# Designing a minibinder against a YlbF family regulator

One tyrosine stands out on this YlbF family regulator from Lachnospiraceae. Side chains from the second and third helices of a 67-residue minibinder gather around it, some packing against it and others forming hydrogen bonds.

Target sequence: MNKIQECVEKLLEVIREDSAYQRYLACEEKLKSNPELKKQIDEFRVAVFHMNNDDTQGDLYDITDEVENRYESLRKVPEVNAYLEAELDVCRMLQQVQSQFRNGIDLNIPNV

Starting binder: SMPAEVRATVVRIFEEGKGDPRLAVKALVDLIKALRALGMSEDTIRELFREANEEYKRREAIRRKFQ

Here is the predicted structure of the unmutated complex.
């Protein structure tokens, strides 16, 4: 294993022990006892994935508004809100790591 | 210009959203709220988002031709 791979593995260990990830895992475990709620959550997550990875059908503003309305309805259930908030916190952490990698290596790309 | 900057921001959010879809939706919602706070009408925001989505689709079509 090269030195970059070793550092990546150490970073993953730190991420796995982070409180945001641990809260996400606890919320995931708690939802196993309510598979119908988990199904509704997963349907929302699939819709979000398709919005970003497939050709959108119709007006992006309307689709964004509809997805936000689904989110607001789901989070009225406290266990669902906790899960969705924990997932979002993990996503924020991962985005910040990605941003540091993208910004930390200067390739001198022209700003045009 | 403000319309061009909004368009570029929406396109960037959507491109980055392929790796982080939940964050992309959150960023789009936050952008709509920010534009409303600046006094932009709903019709103007809708049109800017429509234009940005068309620009994104054009970029994706070009990218697929050169894969």
């Amino acid at each position: 294993m090269n030195k970059i791979q070793e550092c990546v593995e150490k970073l993953l260990e730190v991420i796995r022990e982070d409180s945001a990830y641990q809260r996400y895992l606890a919320c995931e475990e708690k939802l196993k006892s309510n598979p119908e709620l988990k199904k509704q959550i997963d349907e929302f997550r699939v819709a979000v994935f398709h919005m970003n990875n497939d050709d959108t059908q119709g007006d992006l503003y309307d689709i964004t508004d509809e997805v936000e309305n689904r989110y607001e309805s789901l989070r009225k259930v406290p266990e669902v809100n906790a899960y969705l908030e924990a997932e979002l916190d993990v996503c924020r952490m991962l985005q910040q790591v990605q941003s540091q990698f993208r910004n930390g290596i200067d390739l001198n790309i022209p700003n045009v | 210009s403000m319309p061009a900057e909004v368009r570029a921001t929406v396109v960037r959010i959507f491109e980055e959203g392929k790796g982080d879809p939940r964050l992309a939706v959150k960023a789009l919602v936050d952008l709509i709220k920010a534009l409303r706070a600046l006094g932009m009408s709903e019709d103007t925001i809708r049109e800017l988002f429509r234009e940005a989505n068309e620009e994104y689709k054009r970029r994706e079509a070009i990218r697929r031709k050169f894969q």

Every structure and binding outcome here is a computer prediction rather than a measurement.

That tyrosine is target Tyr61, which sits with Leu60 amid acidic residues. Elsewhere, binder helix 2 meets a hydrophobic patch around target Val48, and the preceding loop approaches target Cys91. Each round makes one change to the best design so far.

## The loop and helix 2

Round 1 makes p.Asp20Asn in the binder's loop, and predicted affinity increases greatly. The aspartate only grazes target Gln98, whereas asparagine rests against target Cys91 and hydrogen bonds to its backbone. Trading a charge for a neutral amide probably makes it easier to settle against this surface. Binder Gly17 also gains a backbone hydrogen bond to target Asn52, while binder Asn53 loses its bond to target Thr56. The change is carried forward.

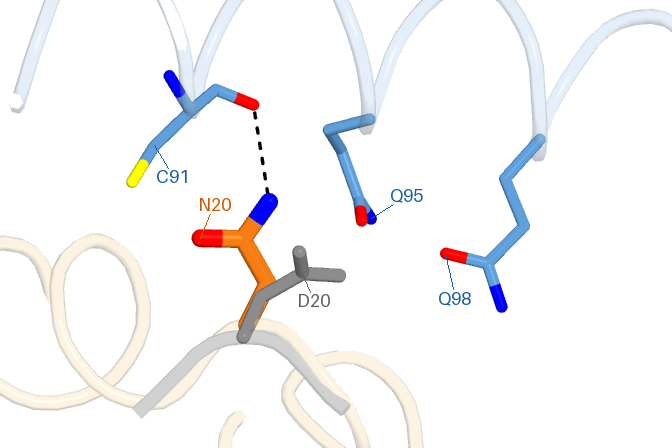
The change p.Asp20Asn, with the old side chain gray, the new one orange, and target Cys91, Gln95 and Gln98 blue. The close-ups each come from a single predicted structure, whose polar contacts are dashed; the text goes by what most predictions agree on, which may be fewer bonds.

In round 2, p.Val25Phe in helix 2 is superior by the score. Valine touches target Val48 and Met51. Phenylalanine keeps both and extends to target Phe44, Val67 and Glu68, suggesting that the ring fills a largely hydrophobic space too roomy for valine. Although binder Leu23 loses contact with target Cys91, Phe25 joins Asn20 in the best design so far.

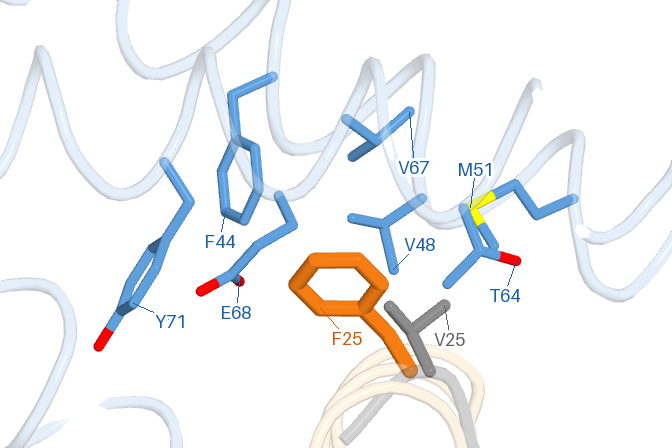
The change p.Val25Phe among target Phe44, Val48, Met51, Val67 and Glu68.

Round 3 tries p.Phe25Asp at the same position, and predicted affinity is lower. Aspartate reaches only target Val48 and Met51. It covers less surface and probably pays a price for shedding water among nonpolar neighbors. New contacts from binder Arg22 to target Phe44 and Leu84 do not make up the difference, so Phe25 stays.

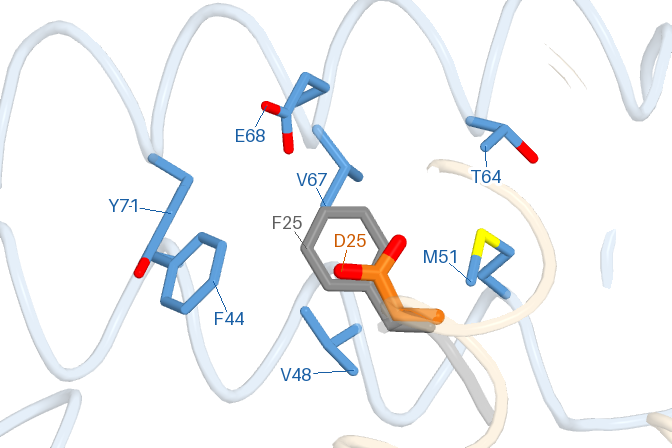
The change p.Phe25Asp with target Phe44, Val48, Met51, Val67 and Glu68.

Round 4 brings p.Lys26Arg to helix 2, leaving predicted affinity about the same. Lysine lies against target Leu88, close to the like charge of target Arg92. Arginine instead forms a salt bridge with target Glu68. Salt bridges compete with water and often add little, and this one may simply offset the lost packing. Lys26 is kept.

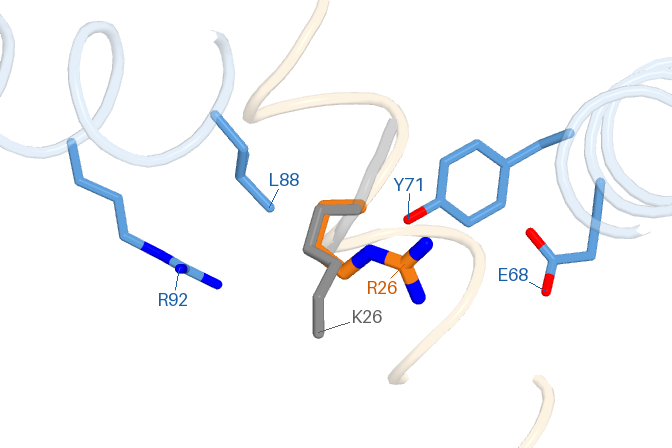
The change p.Lys26Arg near target Glu68, Leu88 and Arg92.

Back in the loop, round 5 makes p.Asn20Glu, which the calculation disfavors. Glutamate loses the hydrogen bond to the backbone of target Cys91 and scarcely reaches that residue. Both acidic side chains have now fared worse than asparagine, which suggests that negative charge suits this spot poorly. Asn20 stays.

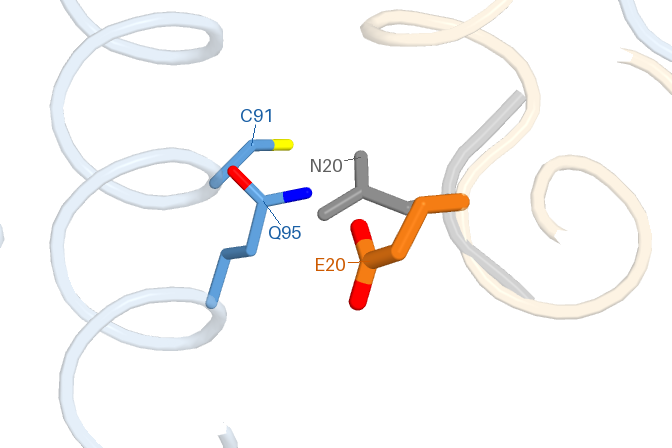
The change p.Asn20Glu beside target Cys91 and Gln95.

With p.Pro21Tyr at the start of helix 2, in round 6, predicted affinity decreases. Either residue contacts target Val48, Phe49 and Asn52, and the shifts at binder Arg22 and Leu23 offer no clear explanation. Proline's rigid ring often suits the first turn of a helix and may help hold this corner in shape. Pro21 is retained.

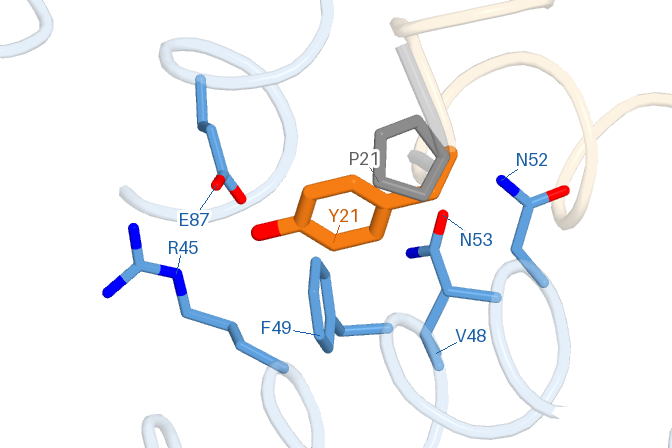
The change p.Pro21Tyr with target Val48, Phe49 and Asn52.

## Helix 3 and the acidic stretch around target Tyr61

Round 7 introduces p.Arg50Met in helix 3, and predicted affinity is far lower. Arginine only brushes target Asp59, yet the methionine variant cannot be placed reliably on the target, so it has no new contacts to interpret. Losing a positive charge near an acidic surface may matter, but so faint a contact does not explain the size of the effect. Arg50 stays.

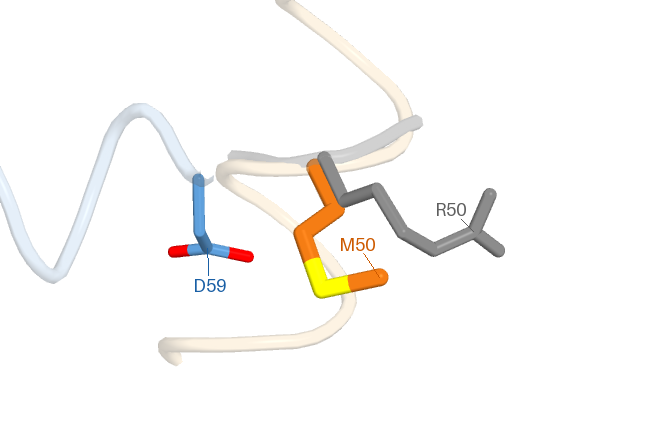
The change p.Arg50Met, overlaid on the earlier design's pose, near target Asp59.

In round 8, p.Lys57Met, farther along the helix, is predicted to be severely damaging. In the best design so far, lysine makes only glancing contact with target Asp55 and Thr56. With methionine, the binder's position becomes uncertain. Methionine is similar in length but uncharged, so longer-range attraction may be what is lost. The change is dropped.

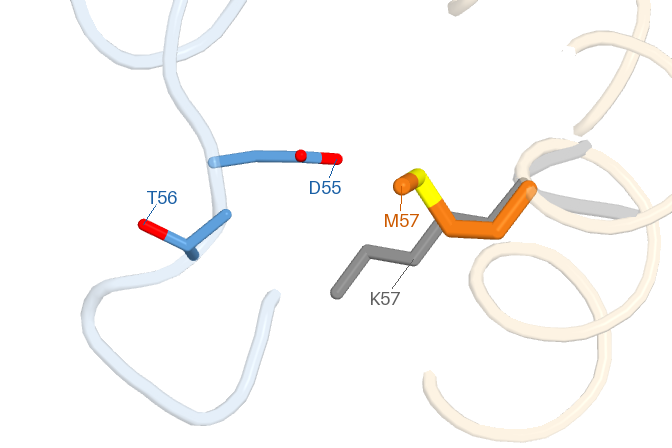
The change p.Lys57Met, overlaid on the earlier pose, near target Asp55 and Thr56.

Round 9 tests p.Arg46Phe, which is far inferior by the score. Arginine lies along target Asp59 and Tyr61 and forms a salt bridge with target Asp62. A phenyl ring could in principle pack against tyrosine, but it cannot pair with a carboxylate, a plausible reason why no dependable complex emerges. Arg46 remains.

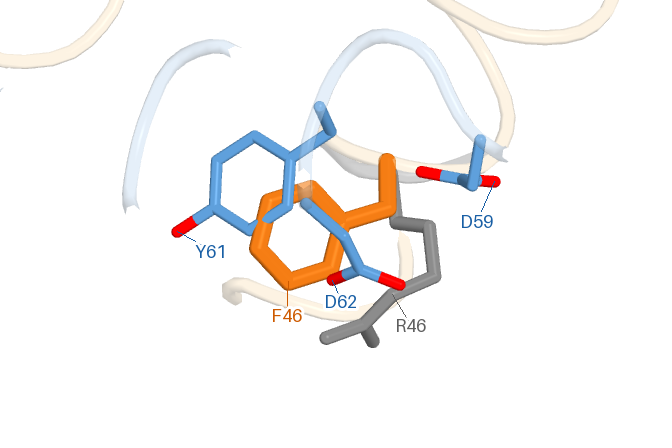
The change p.Arg46Phe, overlaid on the earlier pose, with target Asp59, Tyr61 and Asp62.

Round 10 makes p.Phe49Glu in the binder, and predicted affinity decreases sharply. The phenylalanine sits against target Leu60 and Tyr61, while the variant has no trustworthy binding arrangement. Glutamate probably costs twice, removing a hydrophobic contact and bringing negative charge near target Asp59 and Asp62. The binder keeps Phe49.

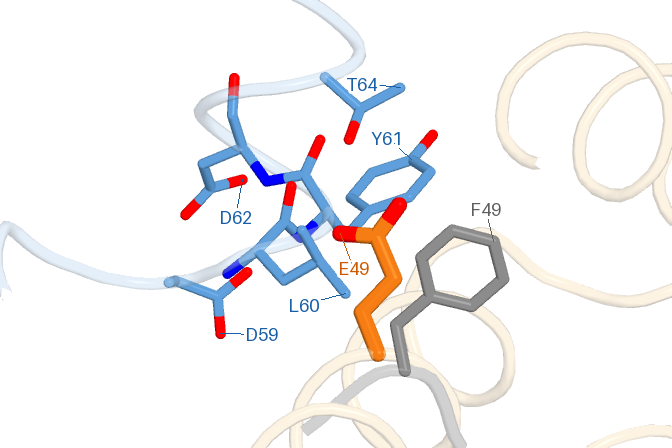
The change p.Phe49Glu, overlaid on the earlier pose, with target Asp59, Leu60, Tyr61 and Asp62.

The binder change in round 11, p.Asn53Asp, is strongly disfavored by the calculation. Asparagine contacts target Leu60, and with aspartate the model cannot settle on a placement. Because the two side chains have nearly the same shape, charge is the likely cause, particularly with target Asp55 nearby. Asn53 is kept.

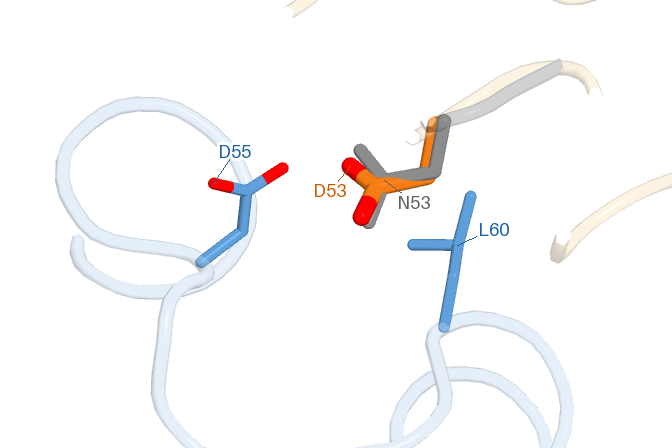
The change p.Asn53Asp, overlaid on the earlier pose, near target Asp55 and Leu60.

Round 12 reverses a charge with p.Lys57Asp, and predicted affinity is much lower. The lysine's light touch on target Asp55 and Thr56 again gives way to an uncertain complex. Both a neutral and an acidic replacement fare badly, consistent with a role for the positive charge itself. Lys57 stays.

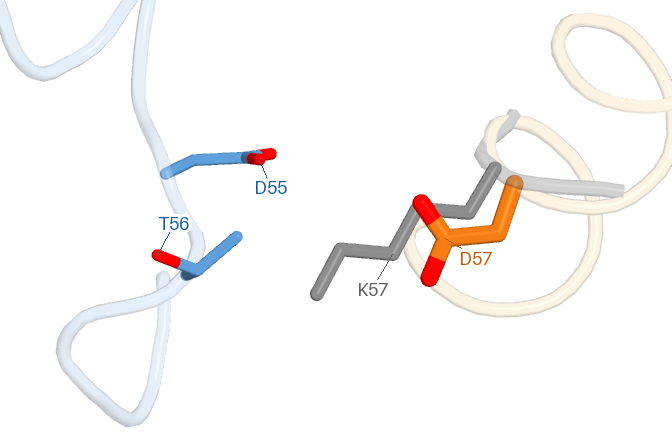
The change p.Lys57Asp, overlaid on the earlier pose, beside target Asp55 and Thr56.

## The target helix from Cys91 to Gln98

Round 13 places p.Asn20Phe in the binder's loop and is predicted to be advantageous. Phenylalanine gives up the hydrogen bond to the backbone of target Cys91 but spreads across Cys91, Leu94 and Gln95. That bond is thus dispensable, and broader packing appears to more than repay its loss. Nearby, binder Arg22 shifts its packing from target Glu87 and Cys91 to Phe44 and Leu84, and binder Leu23 gains target Leu88. Phe20 is carried forward with Phe25.

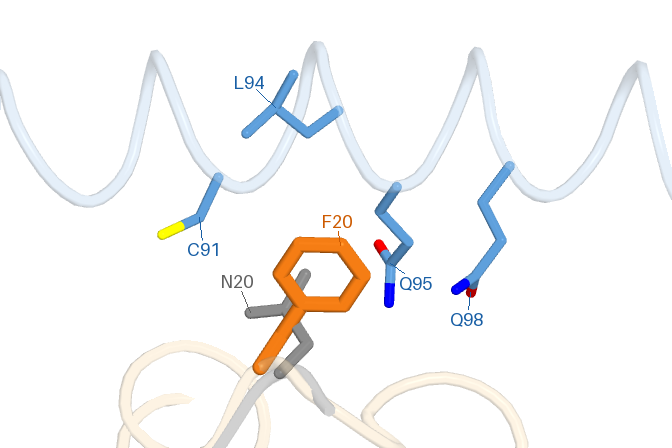
The change p.Asn20Phe along target Cys91, Leu94, Gln95 and Gln98.

In round 14, p.Phe20Tyr is predicted to be tolerated, with no clear gain. Tyrosine preserves the ring's contacts and adds hydrogen bonds to target Gln98 and the backbone of target Leu94. These may merely replace bonds that the same groups would make with water. Phe20 stays.

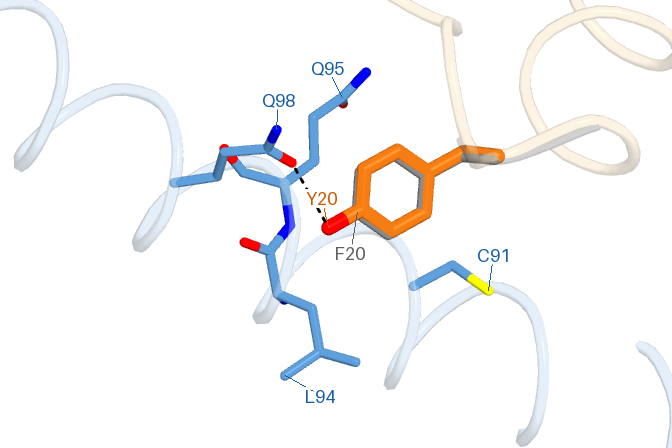
The change p.Phe20Tyr along target Cys91, Leu94, Gln95 and Gln98.

Round 15 makes p.Gly17His in helix 1, and predicted affinity is essentially unchanged. Glycine hardly meets target Gln95, whereas histidine hydrogen bonds to it. The cost of ordering two flexible polar side chains may cancel the benefit. Gly17 is retained.

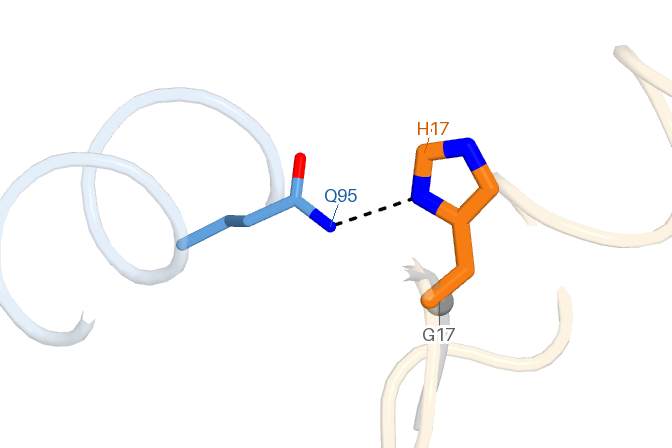
The change p.Gly17His beside target Gln95.

## Target Leu60 and Tyr61

Round 16 tries p.Phe49Tyr in binder helix 3, which is about equal by the score. Both rings lie against target Leu60 and Tyr61. Set beside the glutamate result, this suggests that the ring's packing matters and the extra hydroxyl adds little. The binder keeps Phe49.

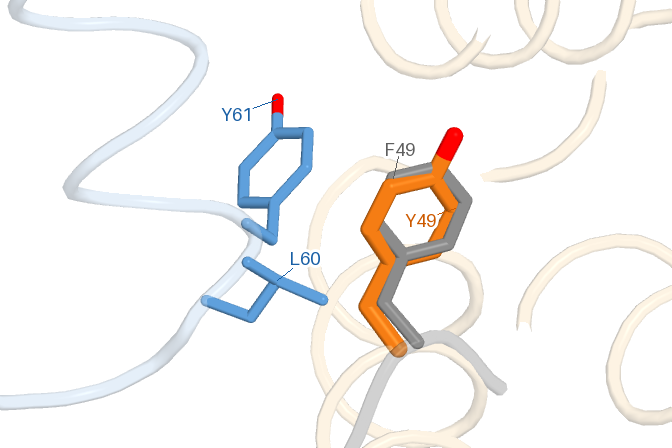
The change p.Phe49Tyr against target Leu60 and Tyr61.

## The whole interface

The best design overall comes from round 13. It differs from the start by p.Asp20Phe and p.Val25Phe, its predicted affinity is far higher, and its interface is modelled with confidence.

Final binder: SMPAEVRATVVRIFEEGKGFPRLAFKALVDLIKALRALGMSEDTIRELFREANEEYKRREAIRRKFQ

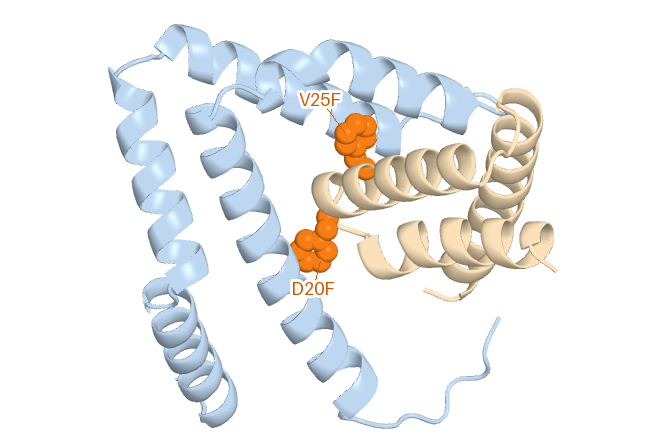
The final complex, with the target pale blue, the binder pale orange, and side chains that differ from the start as orange spheres.

The predictions favor aromatic side chains at three binder positions: 20 against target Cys91, Leu94 and Gln95; 25 against target Phe44, Val48, Met51 and Val67; and 49 against target Leu60 and Tyr61. Phenylalanine serves at all three, and tyrosine does about as well at 20 and 49. Proline is preferred to tyrosine at binder position 21.

Facing the target's acidic stretch, the predictions favor keeping binder Arg46, Arg50 and Lys57 positive and Asn53 neutral, even where direct contact is slight. They argue against acidic residues at binder positions 20, 25, 49, 53 and 57, and give little reward for the extra polar contacts tried at 17, 20 and 26. The favored binder covers the target's hydrophobic patches with rings and meets its acidic surface with positive charge.